# An antibody against the strands and turns of a DUF3617 protein

This site asks an antibody to cover greasy side chains on a set of strands while also accommodating the arginines, acidic residues and tight turns around them. Covering the nonpolar surface is usually favorable, but any polar group buried along with it needs a partner to replace the water it loses. The target is a DUF3617 family protein from Sphingomonadaceae, possibly a single domain of it, and the binder is an antibody Fv.

Target sequence: MAVMLAATLLGPALASAMPPVRDAVLPRLAVLGRIQPGLWALRDREPDGRTRQQCIVDPDMFVQLAHPGPRCQRFVIDDQPVTGTVHYSCPGAGHGRTTIRLETPALIQIDSQGVTAGAPFSMAVEGRRLGDCPAAGRRRR

Starting design: VH: QVQLVQSGAEVKKPGASVKVSCKASGYTFLDYYMHWVRQAPGQRPEWMGWINPRDGTAKYSQKFQDRVNLTRDTSASTVFMELINLRFEDTAIYYCIRHGGGYPWGQGTLVTVSS VL: EIVLTQSPLSLPVTLGQPASISCRSSQDLYLGFFGSRLNWFQQRPGQSPRRLIYKASNRDSGVPDRFSGSGSGTDFTLRISRVEAEDIGVYYCMQSLQAPYTFGQGTRLEIK

Predicted structure:
Amino acid sequence: MAVMLAATLLGPALASAMPPVRDAVLPRLAVLGRIQPGLWALRDREPDGRTRQQCIVDPDMFVQLAHPGPRCQRFVIDDQPVTGTVHYSCPGAGHGRTTIRLETPALIQIDSQGVTAGAPFSMAVEGRRLGDCPAAGRRRR
Amino acid sequence: QVQLVQSGAEVKKPGASVKVSCKASGYTFLDYYMHWVRQAPGQRPEWMGWINPRDGTAKYSQKFQDRVNLTRDTSASTVFMELINLRFEDTAIYYCIRHGGGYPWGQGTLVTVSS
Amino acid sequence: EIVLTQSPLSLPVTLGQPASISCRSSQDLYLGFFGSRLNWFQQRPGQSPRRLIYKASNRDSGVPDRFSGSGSGTDFTLRISRVEAEDIGVYYCMQSLQAPYTFGQGTRLEIK
């Protein structure tokens, strides 16, 4: 019996990049497997919405844009090949319900609603992949 | 297109209660929180609380938490605001507001408290 | 609770002239990805409020480009570059950072 409990030190996003058996307990959306990692432009679909760039080393990061940090608990609501909906819960920090729709492996639509900082949020973001993450631009979020 | 249609004006006596309805259409009802705000004559709007229509959980302003109750009927795409133990200062226009997407407001419901 | 203080409270202007409204918050309204949680609403006589500006500077859909918002942290401004007759009403700033959500006192815009 391997001391798989050592892998219980699974923590932040670094440890969440496709780790071992502990991730099998946490539900995952099939659509995330079809999304290409890399440098992404994230555009707020609201009028005059701003675009920001972000290095996405793991597409799972798109689920929790409103709660950046460690991967929170997930509950899959709908899981289709090119669209998926998940509820996530971050005890003490809030929760959200995120729908990801894949148009191509480099073009996605993200809709998320929930609570952050004790207040409701609503997010509608278009993601477009620009290319590979820059070597100097490999960033921790 | 998003529409929030509220129930009609009400006249109540002090100590009574009122229940205002807000029927939503033009969007997926369960996907958006609903706020309630009131505005007394000549005053700024005052936030009362929100409800998550999916599970019925709500958060209330501390000022109102002992007197306000927010509920919903998911089959009718309708939220309700009940305010009990009415006082003269509760005379106001009450609004429902969908969270997000431009914050569409209902048309308002005048509640008048008079003896 | 976050206090928003508007200035001026009454703003008479001549048609075609600019107008400027200030809103000061008792605390910083910045929330990362969501930007500054400061909104501007217009309430025309007899109507419900309508959002004009969100995230301090973004115009909402259908809002004429003569309306602009600026500011960050605790100090925010709504500007109308050329006031039109339809702009008469009360303007509120509102914070959506945390409950209880709060409004400024309102600025009544009137034509001289």

Nothing here is measured: both the structures and the outcomes are computed. Residues are numbered sequentially along each chain, not by an antibody scheme. Each design is built on, and compared with, the best one up to that point, which I call the working design.

## The heavy-chain loops

Heavy-chain H99M lowers predicted affinity sharply. The histidine, in CDR-H3, lies against target P120 and F121 and hydrogen bonds to the P120 backbone. With methionine the model cannot place the antibody reliably, so there are no new contacts to read. A long, flexible, nonpolar side chain may be a poor match for a spot beside exposed backbone.

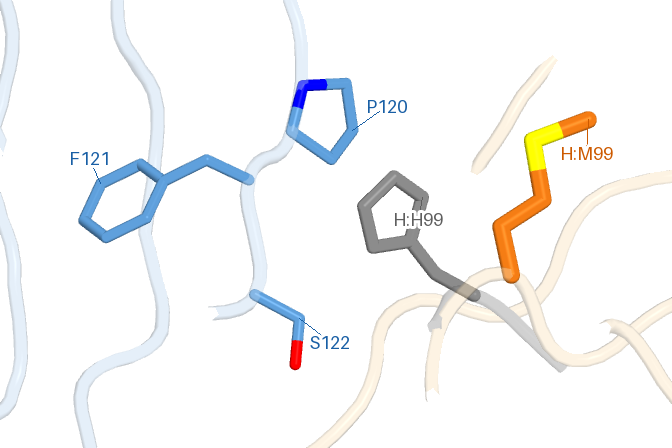
Heavy-chain H99M, laid onto the earlier pose near target P120, F121 and S122, with the old side chain gray, the new one orange and target residues blue. Dashes in these pictures mark polar contacts in a single prediction; the text goes by what most predictions agree on, which may be fewer bonds.

Heavy-chain Y33L comes out far behind in the prediction. This CDR-H1 tyrosine covers target G114, V115 and P120, and the leucine design has no dependable binding mode. Glycine and proline make good surfaces for a flat ring, which a branched aliphatic side chain probably cannot imitate.

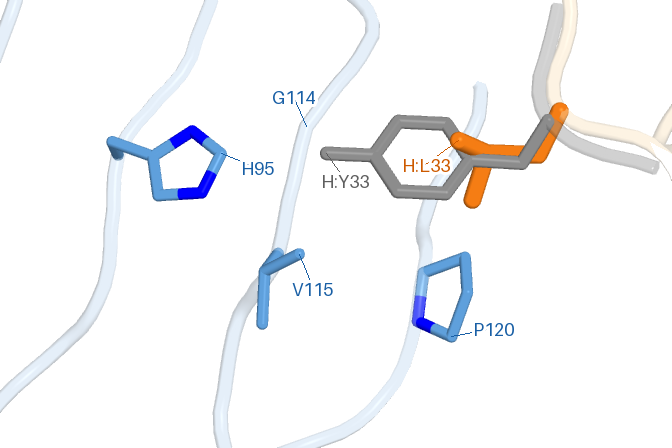
Heavy-chain Y33L, overlaid on the earlier pose, with target H95, G114, V115 and P120.

With heavy-chain R54Q, predicted affinity decreases steeply. The CDR-H2 arginine rests against target R97, an apparent repulsion, yet neutralizing it leaves the complex without a convincing pose. Arginines can stack their flat guanidinium groups despite the shared charge, and that packing may be worth more than the repulsion costs.

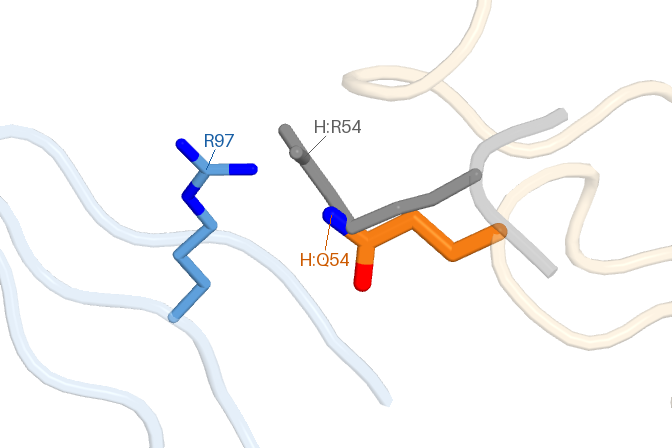
Heavy-chain R54Q beside target R97.

## CDR-L1 and CDR-H1 around the target's hydrophobic patch

Light-chain F34W falls far behind in the prediction. The phenylalanine, in CDR-L1, sits against target A66, F121 and M123. Tryptophan is also aromatic, but the model finds no trustworthy arrangement for it, perhaps because the larger ring has too little room.

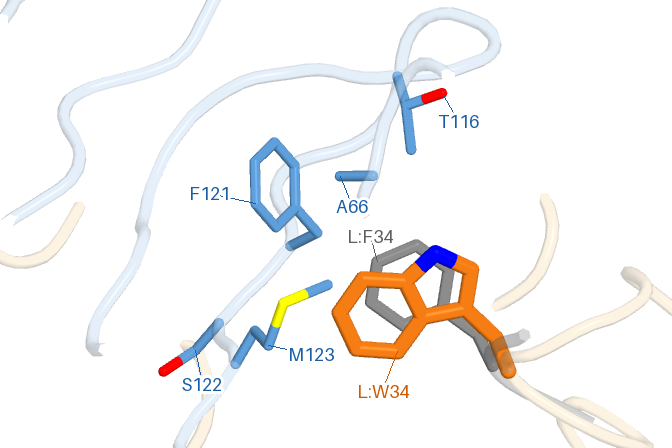
Light-chain F34W, superposed on the earlier pose, among target A66, T116, F121, S122 and M123.

Light-chain F34L increases predicted affinity and becomes the working design. Leucine keeps the contacts with target A66, F121 and M123, and new ones appear elsewhere. Heavy-chain W50 hydrogen bonds to the backbone of target G118, heavy-chain K59 settles against that same glycine, and light-chain F33 reaches target L42. Taken with the tryptophan result, this suggests that a smaller hydrophobic residue lets the rest of the antibody seat more closely.

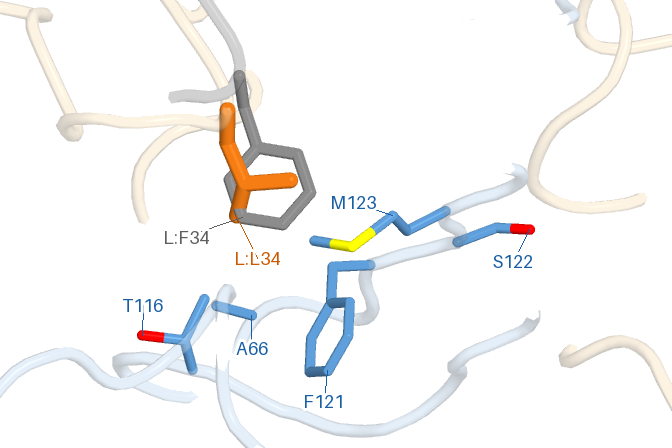
Light-chain F34L with target A66, T116, F121, S122 and M123.

Heavy-chain Y33K brings a large decrease in predicted affinity. In the working design the tyrosine lies on target V115 and P120, while the lysine version cannot be positioned with confidence. A charge is unlikely to suit that nonpolar surface, but uncharged leucine also fares badly, so the loss of the tyrosine ring is the likelier common cause.

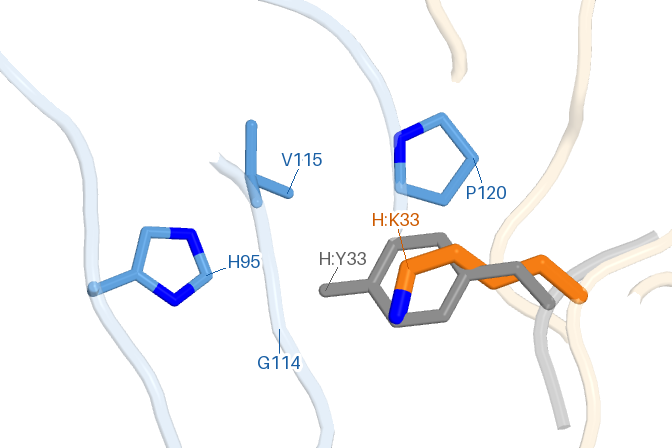
Heavy-chain Y33K near target H95, G114, V115 and P120.

## CDR-L1 and CDR-L2

Light-chain Y30F leaves predicted affinity essentially unchanged. The CDR-L1 tyrosine only grazes target R52, and phenylalanine makes no consistent contact with the target. The hydroxyl appears to contribute little, and the mutation is not carried forward.

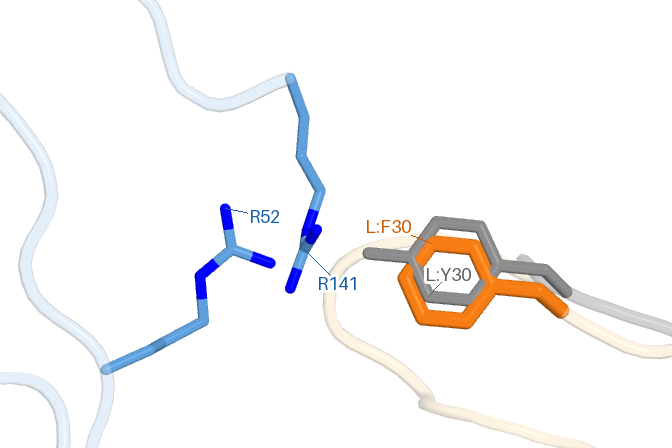
Light-chain Y30F with target R52 and R141.

Predicted affinity decreases with light-chain S57F. The CDR-L2 serine just brushes target D48, whereas phenylalanine packs against target R50. Meanwhile light-chain R59 loses its backbone hydrogen bond to target D48, and light-chain S61 comes away from target P47. The ring seems to gain its own contact by shifting its neighbors off the target loop.

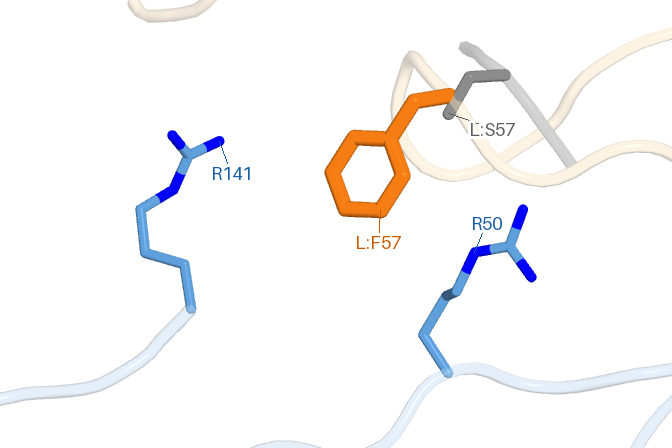
Light-chain S57F with target R50 and R141.

Light-chain L31H comes out ahead in the prediction and joins F34L in the working design. Leucine at this CDR-L1 position hardly reaches target T116, but histidine both packs against it and hydrogen bonds to it. Threonine offers a methyl and a hydroxyl, so a ring with polar nitrogens plausibly complements it better than a plain hydrocarbon does.

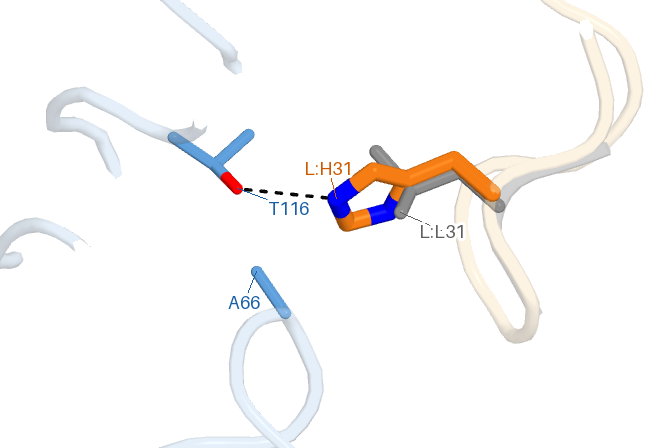
Light-chain L31H with target A66 and T116.

## CDR-H3 and its CDR-H1 neighbor

Heavy-chain H99N raises predicted affinity, and the working design takes it up. Asparagine stays against target P120 but gives up the histidine's backbone hydrogen bond and its contact with target F121. Nearby, heavy-chain Y32 now packs on target Q113. The local losses do not explain an improvement, though a compact polar residue may let the neighboring loop settle. They do show that the missing hydrogen bond alone is unlikely to account for the methionine result.

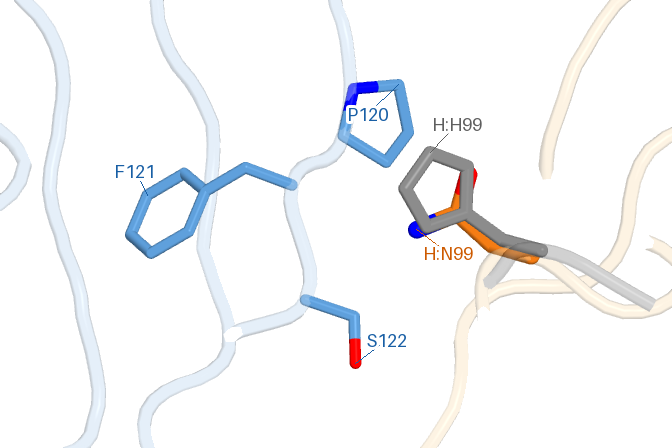
Heavy-chain H99N with target P120, F121 and S122.

Heavy-chain Y32N makes no appreciable difference to predicted affinity. The tyrosine's packing against target Q113 gives way to glancing contacts with target Q113 and S122. That packing therefore seems dispensable, and is probably not the main reason H99N helps.

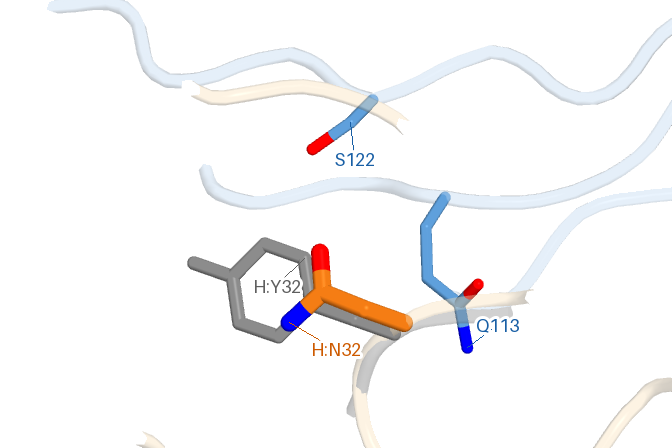
Heavy-chain Y32N with target Q113 and S122.

Heavy-chain Y32S also comes out level in the prediction. Serine scarcely touches target Q113, but the backbone of heavy-chain D31 gains a hydrogen bond to it, and heavy-chain Y33 gains one to target H95. These may offset the lost ring, or may simply matter little. The working design keeps the tyrosine.

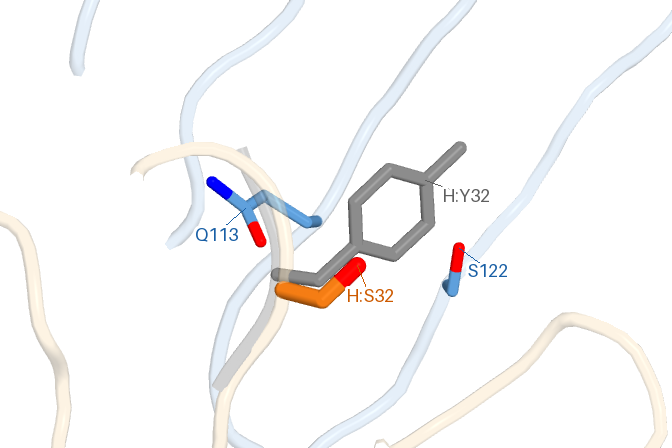
Heavy-chain Y32S with target Q113 and S122.

## The light chain along the target's acidic loop

Light-chain Y54F decreases predicted affinity. This framework tyrosine lies against target E46 and P47 and hydrogen bonds to the P47 backbone, while phenylalanine keeps only the E46 contact. Light-chain N58 and R59 also lose their hold on target D48. New contacts form, from heavy-chain Y32 to target S122 and from the light-chain F33 backbone to target R52, but light-chain K55 ends up near the like charge of that arginine. The hydroxyl seems to keep this whole stretch in register.

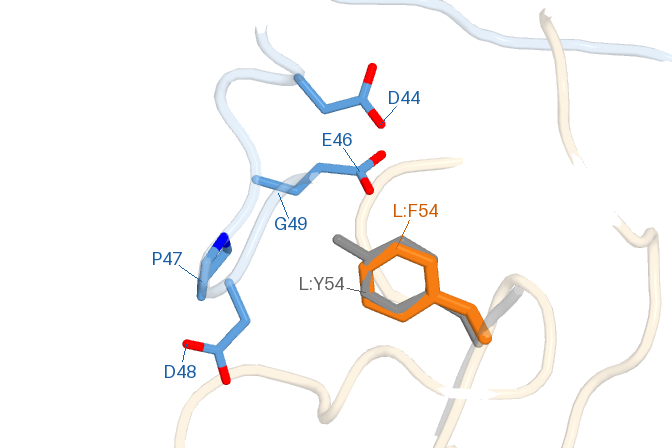
Light-chain Y54F with target D44, E46, P47, D48 and G49.

Predicted affinity holds steady with light-chain S61L. Serine and leucine both rest on target P47, and the added hydrocarbon finds no new partner. The working design stays as it is.

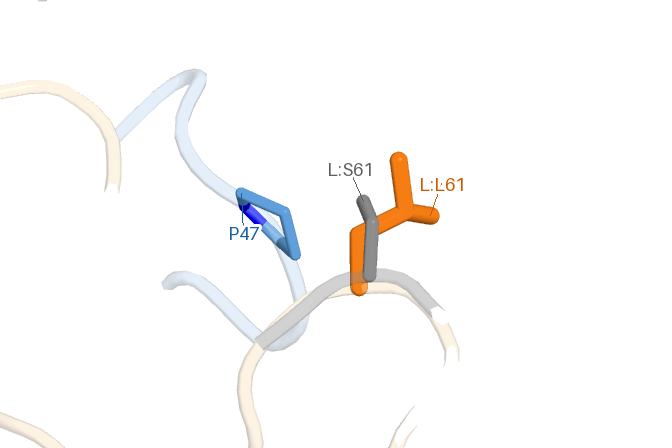
Light-chain S61L beside target P47.

Light-chain S57G is about even with the working design in the prediction, and is not kept. The serine by now hydrogen bonds to target R50, whereas glycine makes only passing contact with target D48. That bond may be worth little, as is common where water competes. Given the phenylalanine result, staying small seems to matter more here.

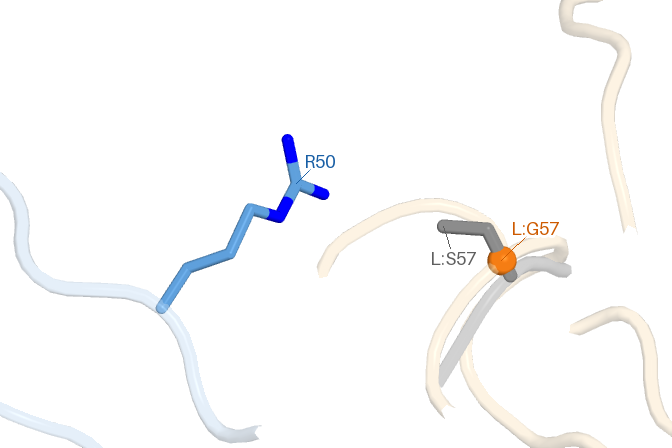
Light-chain S57G beside target R50.

## The third loops at the target's turn

With light-chain Y101L, predicted affinity increases, and the mutation enters the working design. The CDR-L3 tyrosine packs on target A119 and hydrogen bonds to the backbone of target P120. Leucine keeps the packing and loses the bond, while the light-chain F33 backbone gains a hydrogen bond to target R52. As at light-chain position 34, trimming an aromatic residue may allow a better overall fit, although the contacts alone do not establish that.

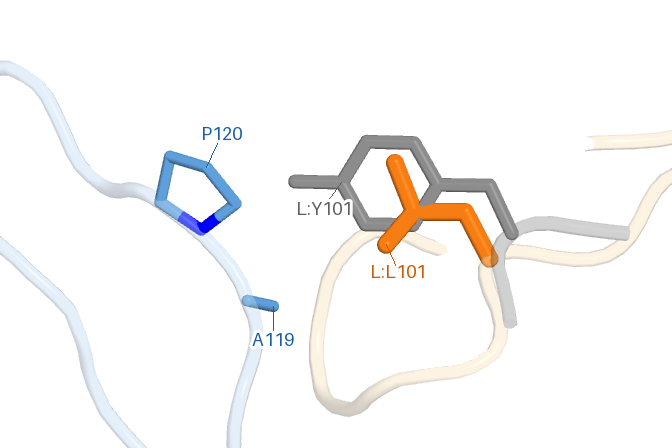
Light-chain Y101L with target A119 and P120.

Heavy-chain N99I comes out behind in the prediction, so asparagine stays. Both side chains pack against target P120, and the contacts offer no explanation for the difference. Across the series, however, methionine loses to histidine and isoleucine loses to asparagine, which suggests a preference for a polar side chain.

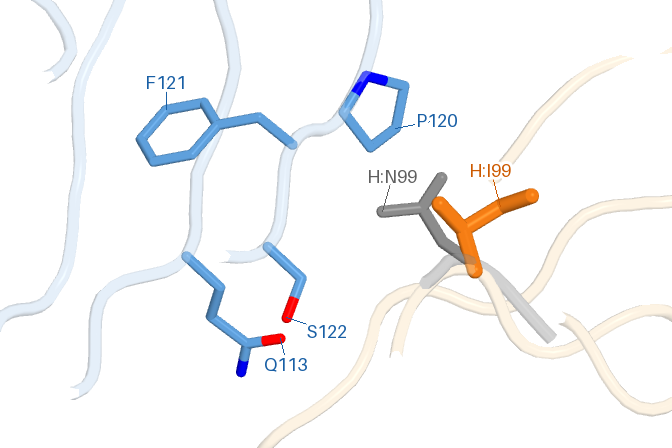
Heavy-chain N99I with target Q113, P120, F121 and S122.

## The whole interface

The best design combines heavy-chain H99N with light-chain L31H/F34L/Y101L. It comes out far ahead of the starting design in the prediction, and its interface is modelled with confidence.

Final design: VH: QVQLVQSGAEVKKPGASVKVSCKASGYTFLDYYMHWVRQAPGQRPEWMGWINPRDGTAKYSQKFQDRVNLTRDTSASTVFMELINLRFEDTAIYYCIRNGGGYPWGQGTLVTVSS VL: EIVLTQSPLSLPVTLGQPASISCRSSQDLYHGFLGSRLNWFQQRPGQSPRRLIYKASNRDSGVPDRFSGSGSGTDFTLRISRVEAEDIGVYYCMQSLQAPLTFGQGTRLEIK

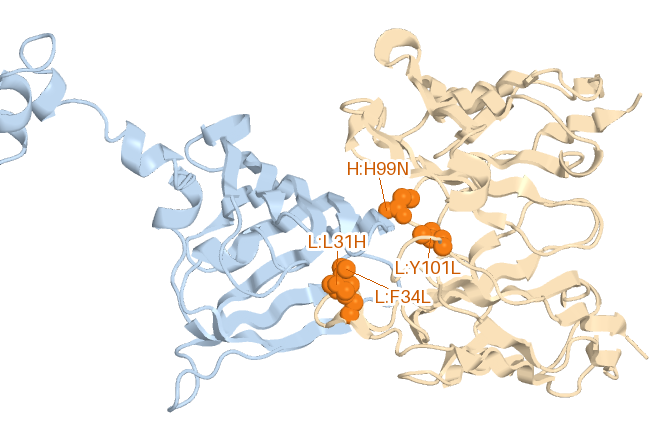
The final complex, with the target pale blue, the binder pale orange and the side chains that differ from the start as orange spheres.

The predictions favor an antibody that closes around the target's stretch from G114 to F121. Heavy-chain Y33, H35 and W50 surround target P120, and tyrosine is the only residue tried that serves at position 33. Heavy-chain 99 does best as a compact polar residue, and heavy-chain R54 is best kept despite facing target R97.

On the light chain, the predictions favor leucine over an aromatic ring at position 34, against target A66 and F121, and at position 101, against target A119. Position 31 benefits from a side chain that can both pack on and hydrogen bond to target T116. Light-chain F33 covers target L42, L65, M123 and V125, and light-chain K55 forms a salt bridge with target D44, though neither is tested by mutation. Along the acidic loop, light-chain Y54 needs its hydroxyl and position 57 should stay small. Heavy-chain 32 and light-chain 30 and 61 tolerate the changes tried, without gain.

The changes the predictions disfavor are added bulk at light-chain 34 or 57, a nonpolar residue at heavy-chain 99, and loss of the heavy-chain Y33 ring, the heavy-chain R54 guanidinium or the light-chain Y54 hydroxyl.